# Designing a minibinder against a DUF1499 protein

The target is a DUF1499 domain-containing protein from Desulfonatronum.

Target sequence: MSHFPSGSRIKAVNKMTLLDCPTSPNCVSSQATNPARRVEPLPYPPGQEQLALKTLLQVLRDLPRTEITEQSPSLVKAVVQSALFRFKDDLEFHFDHEAAVIHIRSASRTGYWDLGANRRRVDRIRADFTALLAKMS

Starting binder sequence: MPEMSEEEQKRKSKEFLKALKEMKKEAKEKGISKKEQLFIRTFLTELIRIAGPYISAEDVIEVGRKLIKEFLKK

Here is the predicted structure of the unmutated complex.
């Protein structure tokens, strides 16, 4: 038995690797179950997982007030601090090598609203990642 | 955490964003320094992030105007 075309969508949803977003509007994720919290993942060319990881780490090192706290071939975590009150936002990245994308979650630890900060951060990371990846290819 | 419907979340978010935009415009028009303008924007944004469920857009404007007034005393 090789594949289940109609059932694969259900199994793919059950392979969620990032914590879902809570009800507060200060979280976005490429795997969010709520469409209002959903963002696009970071695509990379199939087979280029090591280059994609190297590129992602460089993008994160160039972000202000950002510290990488964990890294492995398939998982990267970082923490971002706000400029004044030092509120922490969590970044988590998980590689889906089969789909050749990096799933991403950006979520505030405290408070209720982020006024779009987490979504804008993801959009910036995706743009920087795409640009740097193209340069390094 | 306060329980808000998704509609209420969007409504309050729009009100806060409108208040932030108004304060950005007012701070620029009053001619305080670029550094002071950035401080006001950052402070009000971070205030909303933590205290938003307990304050209104009108409260944000009031705080913003007090900050502008203080910076103009120089």
């Amino acid at each position: 038995m090789s594949h289940f075309p109609s059932g694969s969508r259900i199994k793919a949803v059950n392979k969620m690797t990032l914590l879902d977003c809570p009800t507060s509007p200060n979280c976005v994720s490429s795997q969010a179950t709520n469409p209002a919290r959903r963002v696009e993942p970071l695509p990379y060319p199939p087979g280029q997982e090591q280059l994609a990881l190297k590129t992602l780490l460089q993008v994160l090192r160039d972000l202000p007030r950002t510290e990488i706290t964990e890294q492995s071939p398939s998982l990267v975590k970082a923490v971002v601090q706000s400029a004044l009150f030092r509120f922490k936002d969590d970044l988590e990245f998980h590689f889906d090598h089969e789909a050749a994308v990096i799933h991403i979650r950006s979520a505030s630890r405290t408070g209720y609203w982020d006024l779009g900060a987490n979504r804008r951060r993801v959009d910036r990371i995706r743009a920087d990642f795409t640009a740097l990846l193209a340069k390094m290819s | 955490m306060p329980e808000m419907s998704e509609e209420e979340q969007k409504r309050k978010s729009k009100e806060f964003l409108k208040a932030l935009k108004e304060m950005k415009k007012e701070a620029k028009e009053k001619g305080i320094s670029k550094k002071e303008q950035l401080f006001i924007r950052t402070f009000l944004t971070e205030l909303i992030r933590i205290a938003g469920p307990y304050i209104s857009a009108e409260d944000v404007i009031e705080v913003g105007r007090k900050l502008i007034k203080e910076f103009l005393k120089k």

All structures and binding effects described here are computed, not measured.

## Mutant 1

What do F39→M and F43→Y, in the binder's second helix, do together?

Predicted affinity is lower. Y43 still lies against target L84 and F85, but M39 gives up the contact F39 makes with target L84, which may account for the decline.

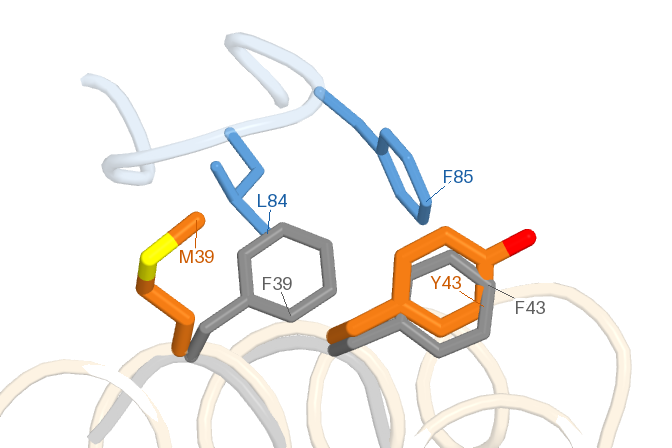
F43→Y and F39→M beside target L84 and F85, with old side chains gray, new ones orange and target residues blue. Here and below, any dashes link polar atoms that lie close in one sampled model; some don't hold up in repeat predictions, and the text doesn't count them.

## Mutant 2

How does the binder respond to T45→I and G52→L in the same helix?

The modelled interface is about as good as before, so the starting design remains the baseline. Binder position 45 only grazes target L115 either way, while L52 adds packing against target W113. Losses elsewhere, including binder Q9's hydrogen bonds to target T23 and R37, may cancel that gain.

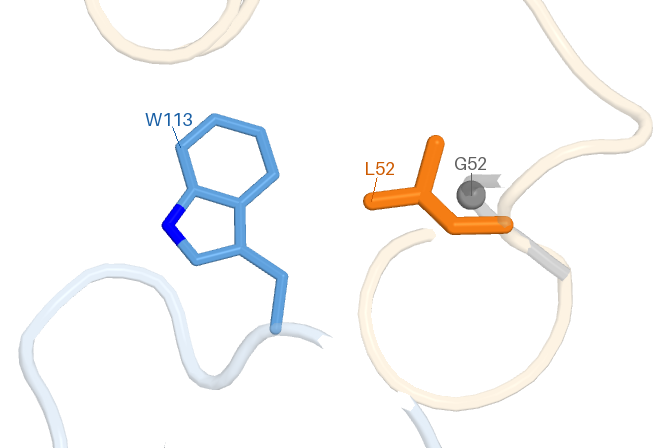
G52→L beside target W113.

## Mutant 3

What follows from F16→Y and L17→Y in the first helix, with I48→W and R49→A in the second?

The mutant is predicted to bind far worse, and no reliable bound arrangement emerges. In the baseline, binder R49 packs against target F87, W113 and D114, forms a salt bridge with D89 and hydrogen-bonds to S108. Alanine can replace little of this, though the three enlarged side chains could also contribute.

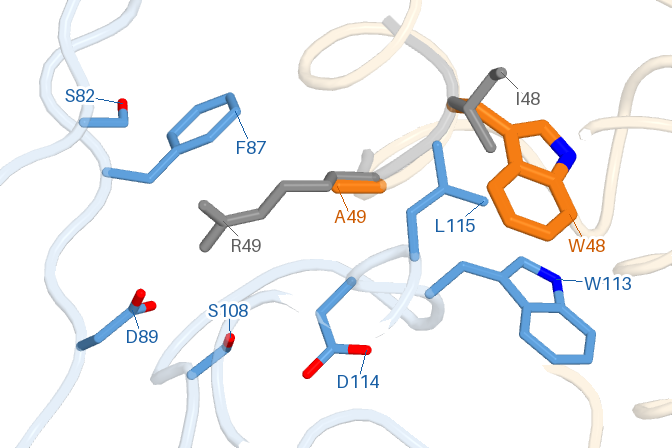
R49→A and I48→W near target F87, D89, W113 and L115.

## Mutant 4

What happens with E46→D and R49→E, about a turn apart on the second helix?

Predicted affinity is much lower, and the binder's placement becomes uncertain. Binder E46 hydrogen-bonds to target S82 and the backbone of A83, L84 and F85, a loop that the shorter aspartate may not reach. E49 also brings negative charge toward target D89 and D114. Either change could be responsible.

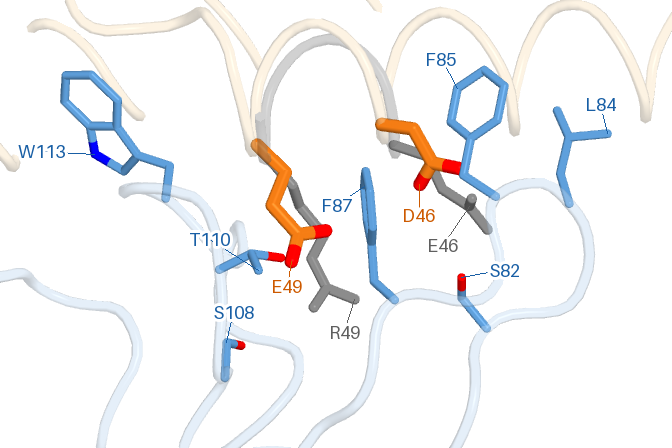
R49→E and E46→D near target S82, L84, F85 and F87.

## Mutant 5

How does E6→N in the first helix fare alongside T45→I, E46→L and I48→M in the second?

The combination badly underperforms in silico, with no dependable model of the complex. Leucine's side chain cannot make E46's hydrogen bonds to the target loop, making it a likely but unproven culprit. Binder E6 and T45 make only glancing contacts in the baseline, while I48 rests on target L115.

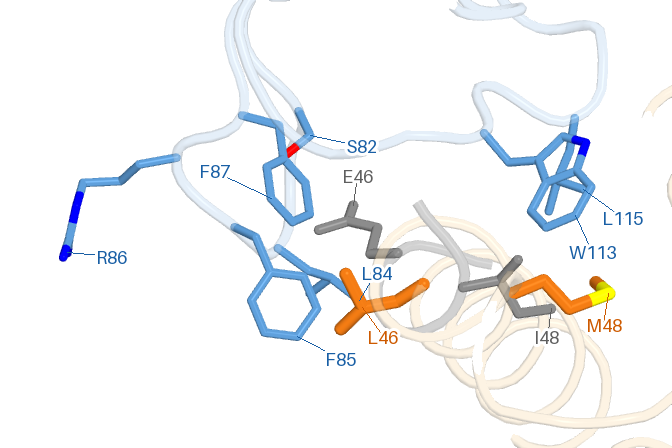
E46→L and I48→M near target S82, L84, F85 and L115.

## Mutant 6

What is the effect of S13→T and F16→A in the first helix, plus F43→W and R49→V in the second?

These changes are predicted to diminish binding sharply, leaving the binding mode unresolved. Binder S13 and F16 both engage target W113 in the baseline, and alanine removes F16's ring. The short, nonpolar V49 cannot supply arginine's polar side-chain contacts. Several losses may add up.

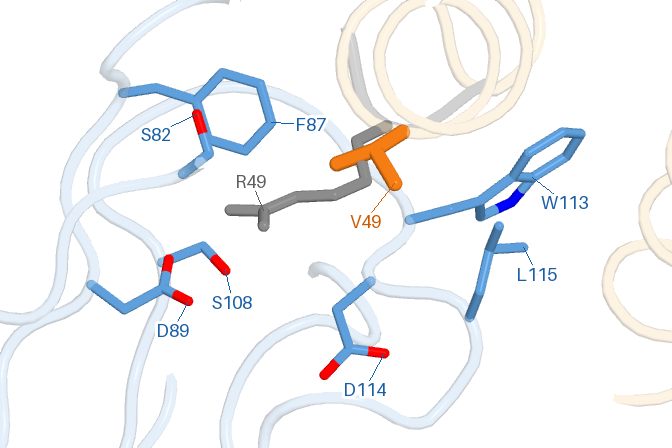
R49→V near target F87, D89, S108 and W113.

## Mutant 7

What does R49→N do on its own?

The modelled interface deteriorates. Binder N49 keeps the packing against target F87 and W113 and the backbone-to-backbone hydrogen bond with Y112, but loses contact with D89, S108 and D114. Asparagine may be too small to fill this site well.

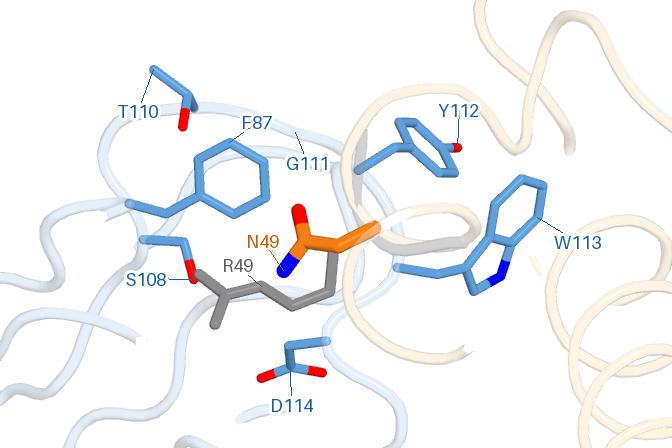
R49→N near target F87, S108, Y112 and W113.

## Mutant 8

And R49→Q, with a side chain one carbon longer than asparagine's?

Predicted affinity is essentially unchanged, and the baseline stays. Binder Q49 keeps and loses the same partners as N49, so contacts alone do not explain the difference, although its extra length may fill the space better. The salt bridge to target D89 appears dispensable.

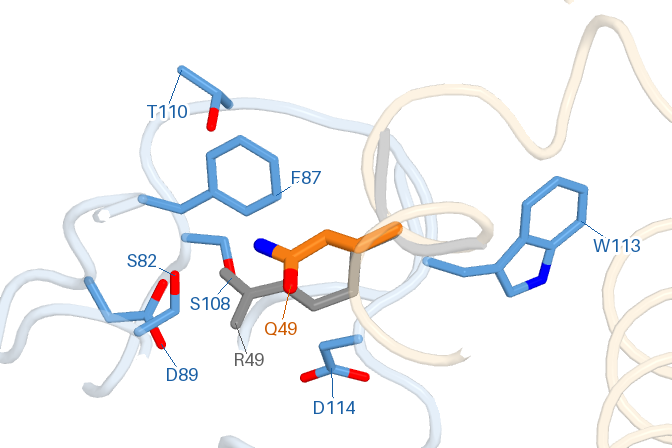
R49→Q near target F87, D89, S108 and W113.

## Mutant 9

How does M4→K, in the binder's N-terminal loop, affect the complex?

It is predicted to bind worse. Binder M4 lies against target W113, whereas K4 finds no lasting partner. Binder R49 also loses its packing against W113, and Q9 its hydrogen bond to the target T23 backbone. A charged tip probably suits this aromatic surface less than a nonpolar one.

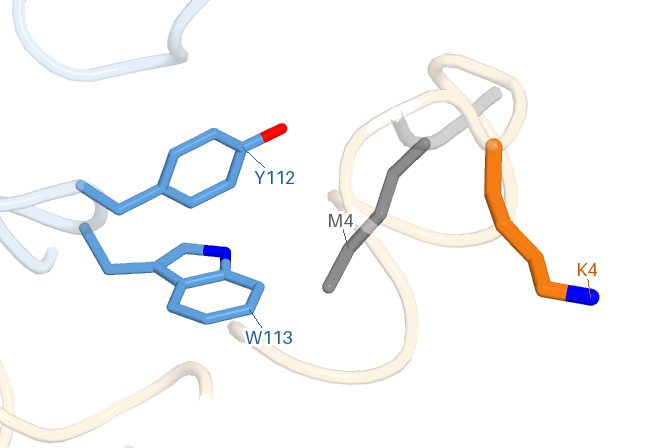
M4→K near target Y112 and W113.

## Mutant 10

What comes of Q9→N in the first helix with E46→S, I48→Q and R49→I in the second?

The modelled interface deteriorates severely, and the binder cannot be placed with confidence. Binder Q9 and E46 both reach out to hydrogen-bond with the target, and both are shortened. Meanwhile, position 48, beside target L115, turns polar and position 49 turns nonpolar. No single change can be blamed.

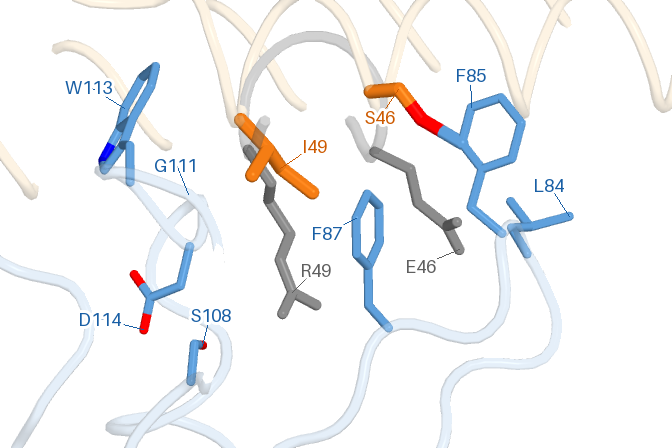
R49→I and E46→S near target L84, F85, F87 and S108.

## Mutant 11

What do Q9→D and L20→F do to the first helix's contribution?

The mutant performs much like the baseline in silico and is not kept. Binder D9 gives up target T23, P25 and R37, but hydrogen-bonds and packs with both Y112 and W113, possibly an even trade. L20 only brushes target L115, and F20 has no consistent contact.

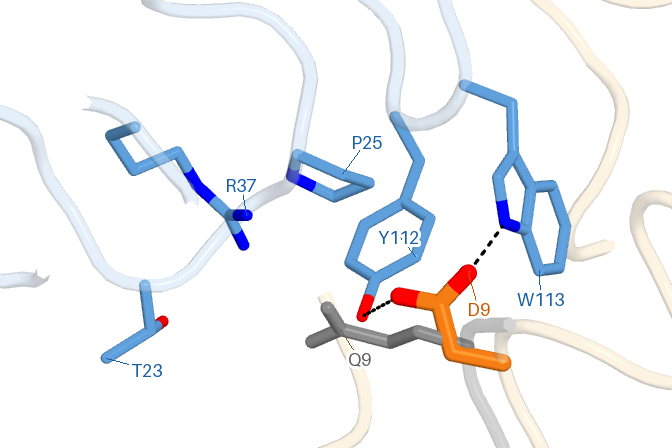
Q9→D near target T23, P25, R37, Y112 and W113.

## Mutant 12

Where do E6→I and F16→Y in the first helix, with E46→Y and L47→K in the second, leave the binder?

Predicted affinity is lower, and the modelled position is unreliable. A bulky tyrosine is unlikely to reproduce binder E46's hydrogen bonds to the target loop, and K47 puts a charge near the nonpolar target F85. Both are plausible causes, but neither is isolated.

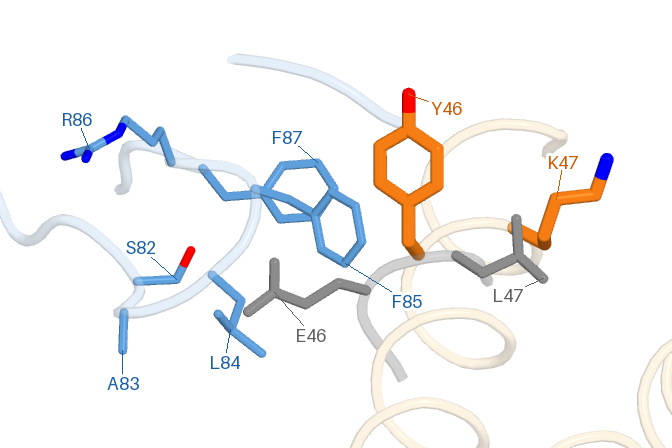
E46→Y and L47→K near target S82, A83, L84 and F85.

## Mutant 13

What happens when I48→Y alone places a ring on the second helix?

This change is predicted to diminish binding. Binder Y48 keeps target L115 and reaches W113 too, and binder E6 gains a salt bridge with target R37. However, binder F16 loses W113, and Q9 loses its hydrogen bonds to target T23 and R37. The ring may displace the first helix, costing more than it adds.

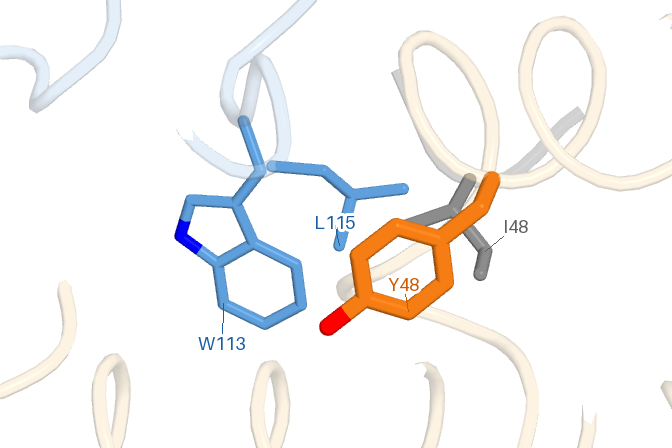
I48→Y beside target W113 and L115.

## Mutant 14

How does the second helix respond to F43→S?

The mutant underperforms in silico. Binder F43 covers target L84 and F85, whereas S43 scarcely reaches L84. A small polar side chain probably leaves this hydrophobic patch exposed.

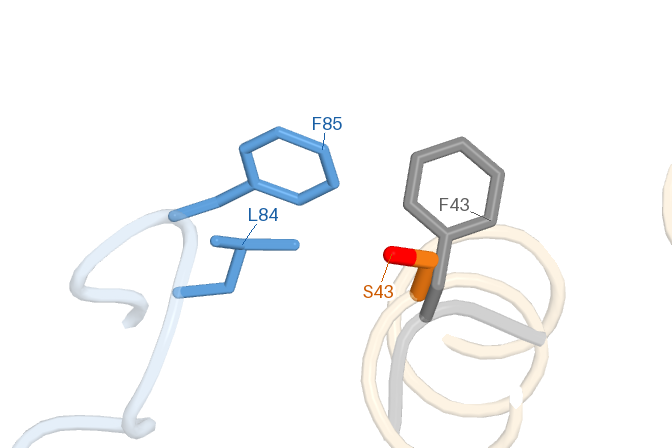
F43→S beside target L84 and F85.

## Mutant 15

What results from pairing S13→E in the first helix with R49→H in the second?

Predicted affinity is higher, and this mutant becomes the baseline. Binder H49 forgoes the salt bridge to target D89 but keeps arginine's other partners, adding packing against G111 and a hydrogen bond to the T110 backbone. Its compact, polar ring seems well matched to the site.

Binder E13 trades a hydrogen bond to target W113 for packing against W113 and L115, despite sitting near the like-charged D114. Binder T45 also settles against L115. The gain belongs to the pair, since neither change is tested alone.

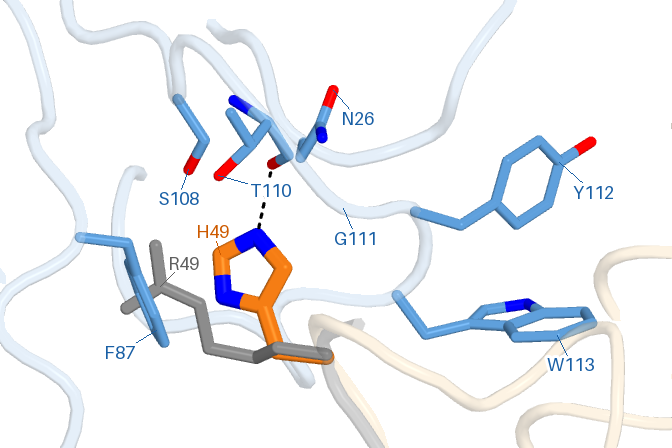
R49→H near target F87, S108, T110, G111 and Y112.

## Mutant 16

With E13 and H49 in place, what does M4→F do in the N-terminal loop?

It is predicted to boost binding and joins the baseline. Binder F4 packs against target Y112 and W113, as M4 does in the preceding baseline, so the partners alone do not explain the gain. A flat ring may fit these aromatics better than methionine or lysine. Binder E13 is also no longer close to target D114, though T45 loses target L115.

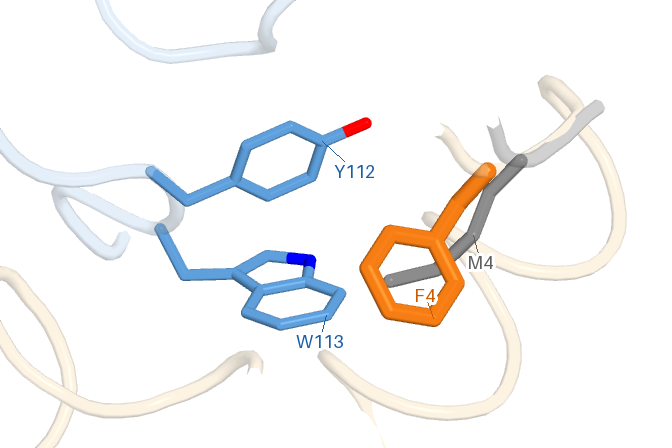
M4→F beside target Y112 and W113.

## Mutant 17

How do F16→Y, Q37→Y, F43→Y and A57→P, spread over all three helices, fare together?

The mutant outperforms the baseline in silico, and all four changes carry forward. Binder Y16 keeps target W113, Y43 keeps L84 and F85, and T45 regains L115. Binder positions 37 and 57 have no persistent target contact before or after, so the contacts say little about the cause. Y16 and Y43 are evidently tolerated here, suggesting that their earlier setbacks reflect the accompanying changes.

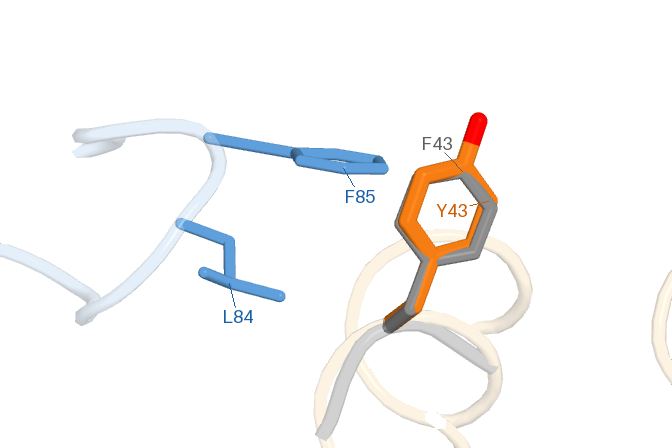
F43→Y beside target L84 and F85.

## Mutant 18

What do E6→Q, Q9→Y, L17→F and L20→S, all in the first helix, do to this baseline?

Predicted affinity is far lower, so the baseline stands. Binder Q6 swaps a hydrogen bond to target N34 for one to R37. Y9 packs against target P25 and W113 but loses all of Q9's hydrogen bonds, while F17 and S20 lose touch with target L115.

Elsewhere, binder Y16 gains L115, but F4 and E13 lose target W113, and H49 loses a hydrogen bond to target N26. The spread of losses suggests that the first helix sits differently, without implicating any one change.

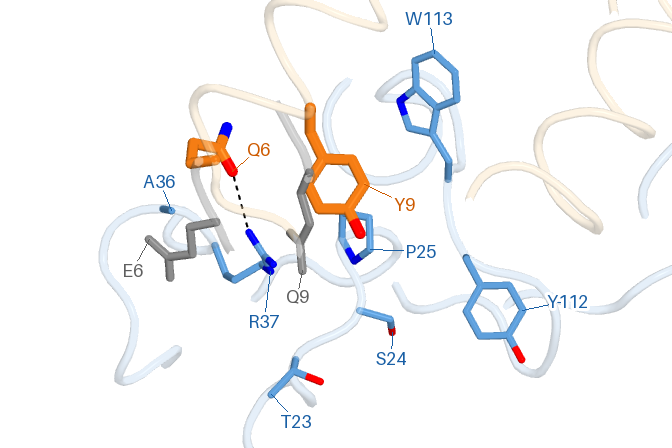
Q9→Y and E6→Q near target T23, P25, R37, Y112 and W113.

## The best design and what the target favors

Mutant 17 is the best design, predicted to bind far better than the start and with a confidently modelled interface. It carries M4→F, S13→E, F16→Y, Q37→Y, F43→Y, R49→H and A57→P.

Final binder sequence: MPEFSEEEQKRKEKEYLKALKEMKKEAKEKGISKKEYLFIRTYLTELIHIAGPYISPEDVIEVGRKLIKEFLKK

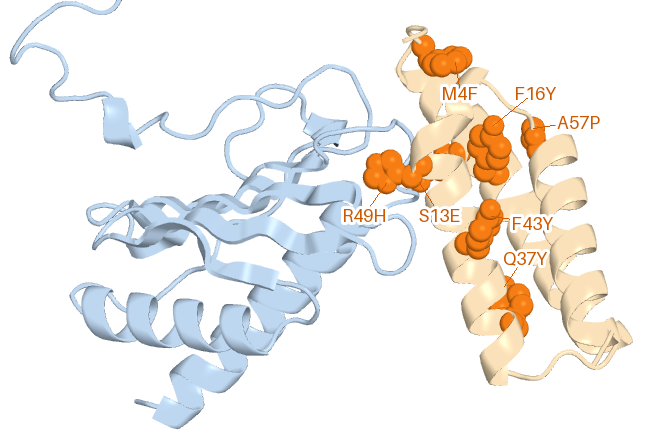
The whole final complex, with the target pale blue, the binder pale orange and side chains that differ from the start as orange spheres.

The predictions favor a binder that grips two target loops. At the loop bearing L84 and F85, they favor aromatic rings at binder positions 39 and 43, and glutamate at 46 to hydrogen-bond with S82 and the loop backbone. Every mutant replacing E46 is predicted to bind worse, though each has other changes too.

At the loop from target T110 to L115, they favor a polar side chain of sufficient size at binder position 49. Histidine, paired with E13, does best, and glutamine matches arginine, so positive charge seems unnecessary. Around target Y112 and W113, they favor phenylalanine at binder position 4, an aromatic at 16 and a hydrogen-bonding residue such as glutamine at 9. Binder L17 and I48 provide aliphatic cover for target L115.

The single changes argue against lysine at binder position 4, serine at 43, tyrosine at 48 and asparagine at 49. Less certainly, the combined changes argue against nonpolar or acidic residues at 49, and against reworking the first helix in ways that sacrifice its hydrogen bonds and its packing around target W113.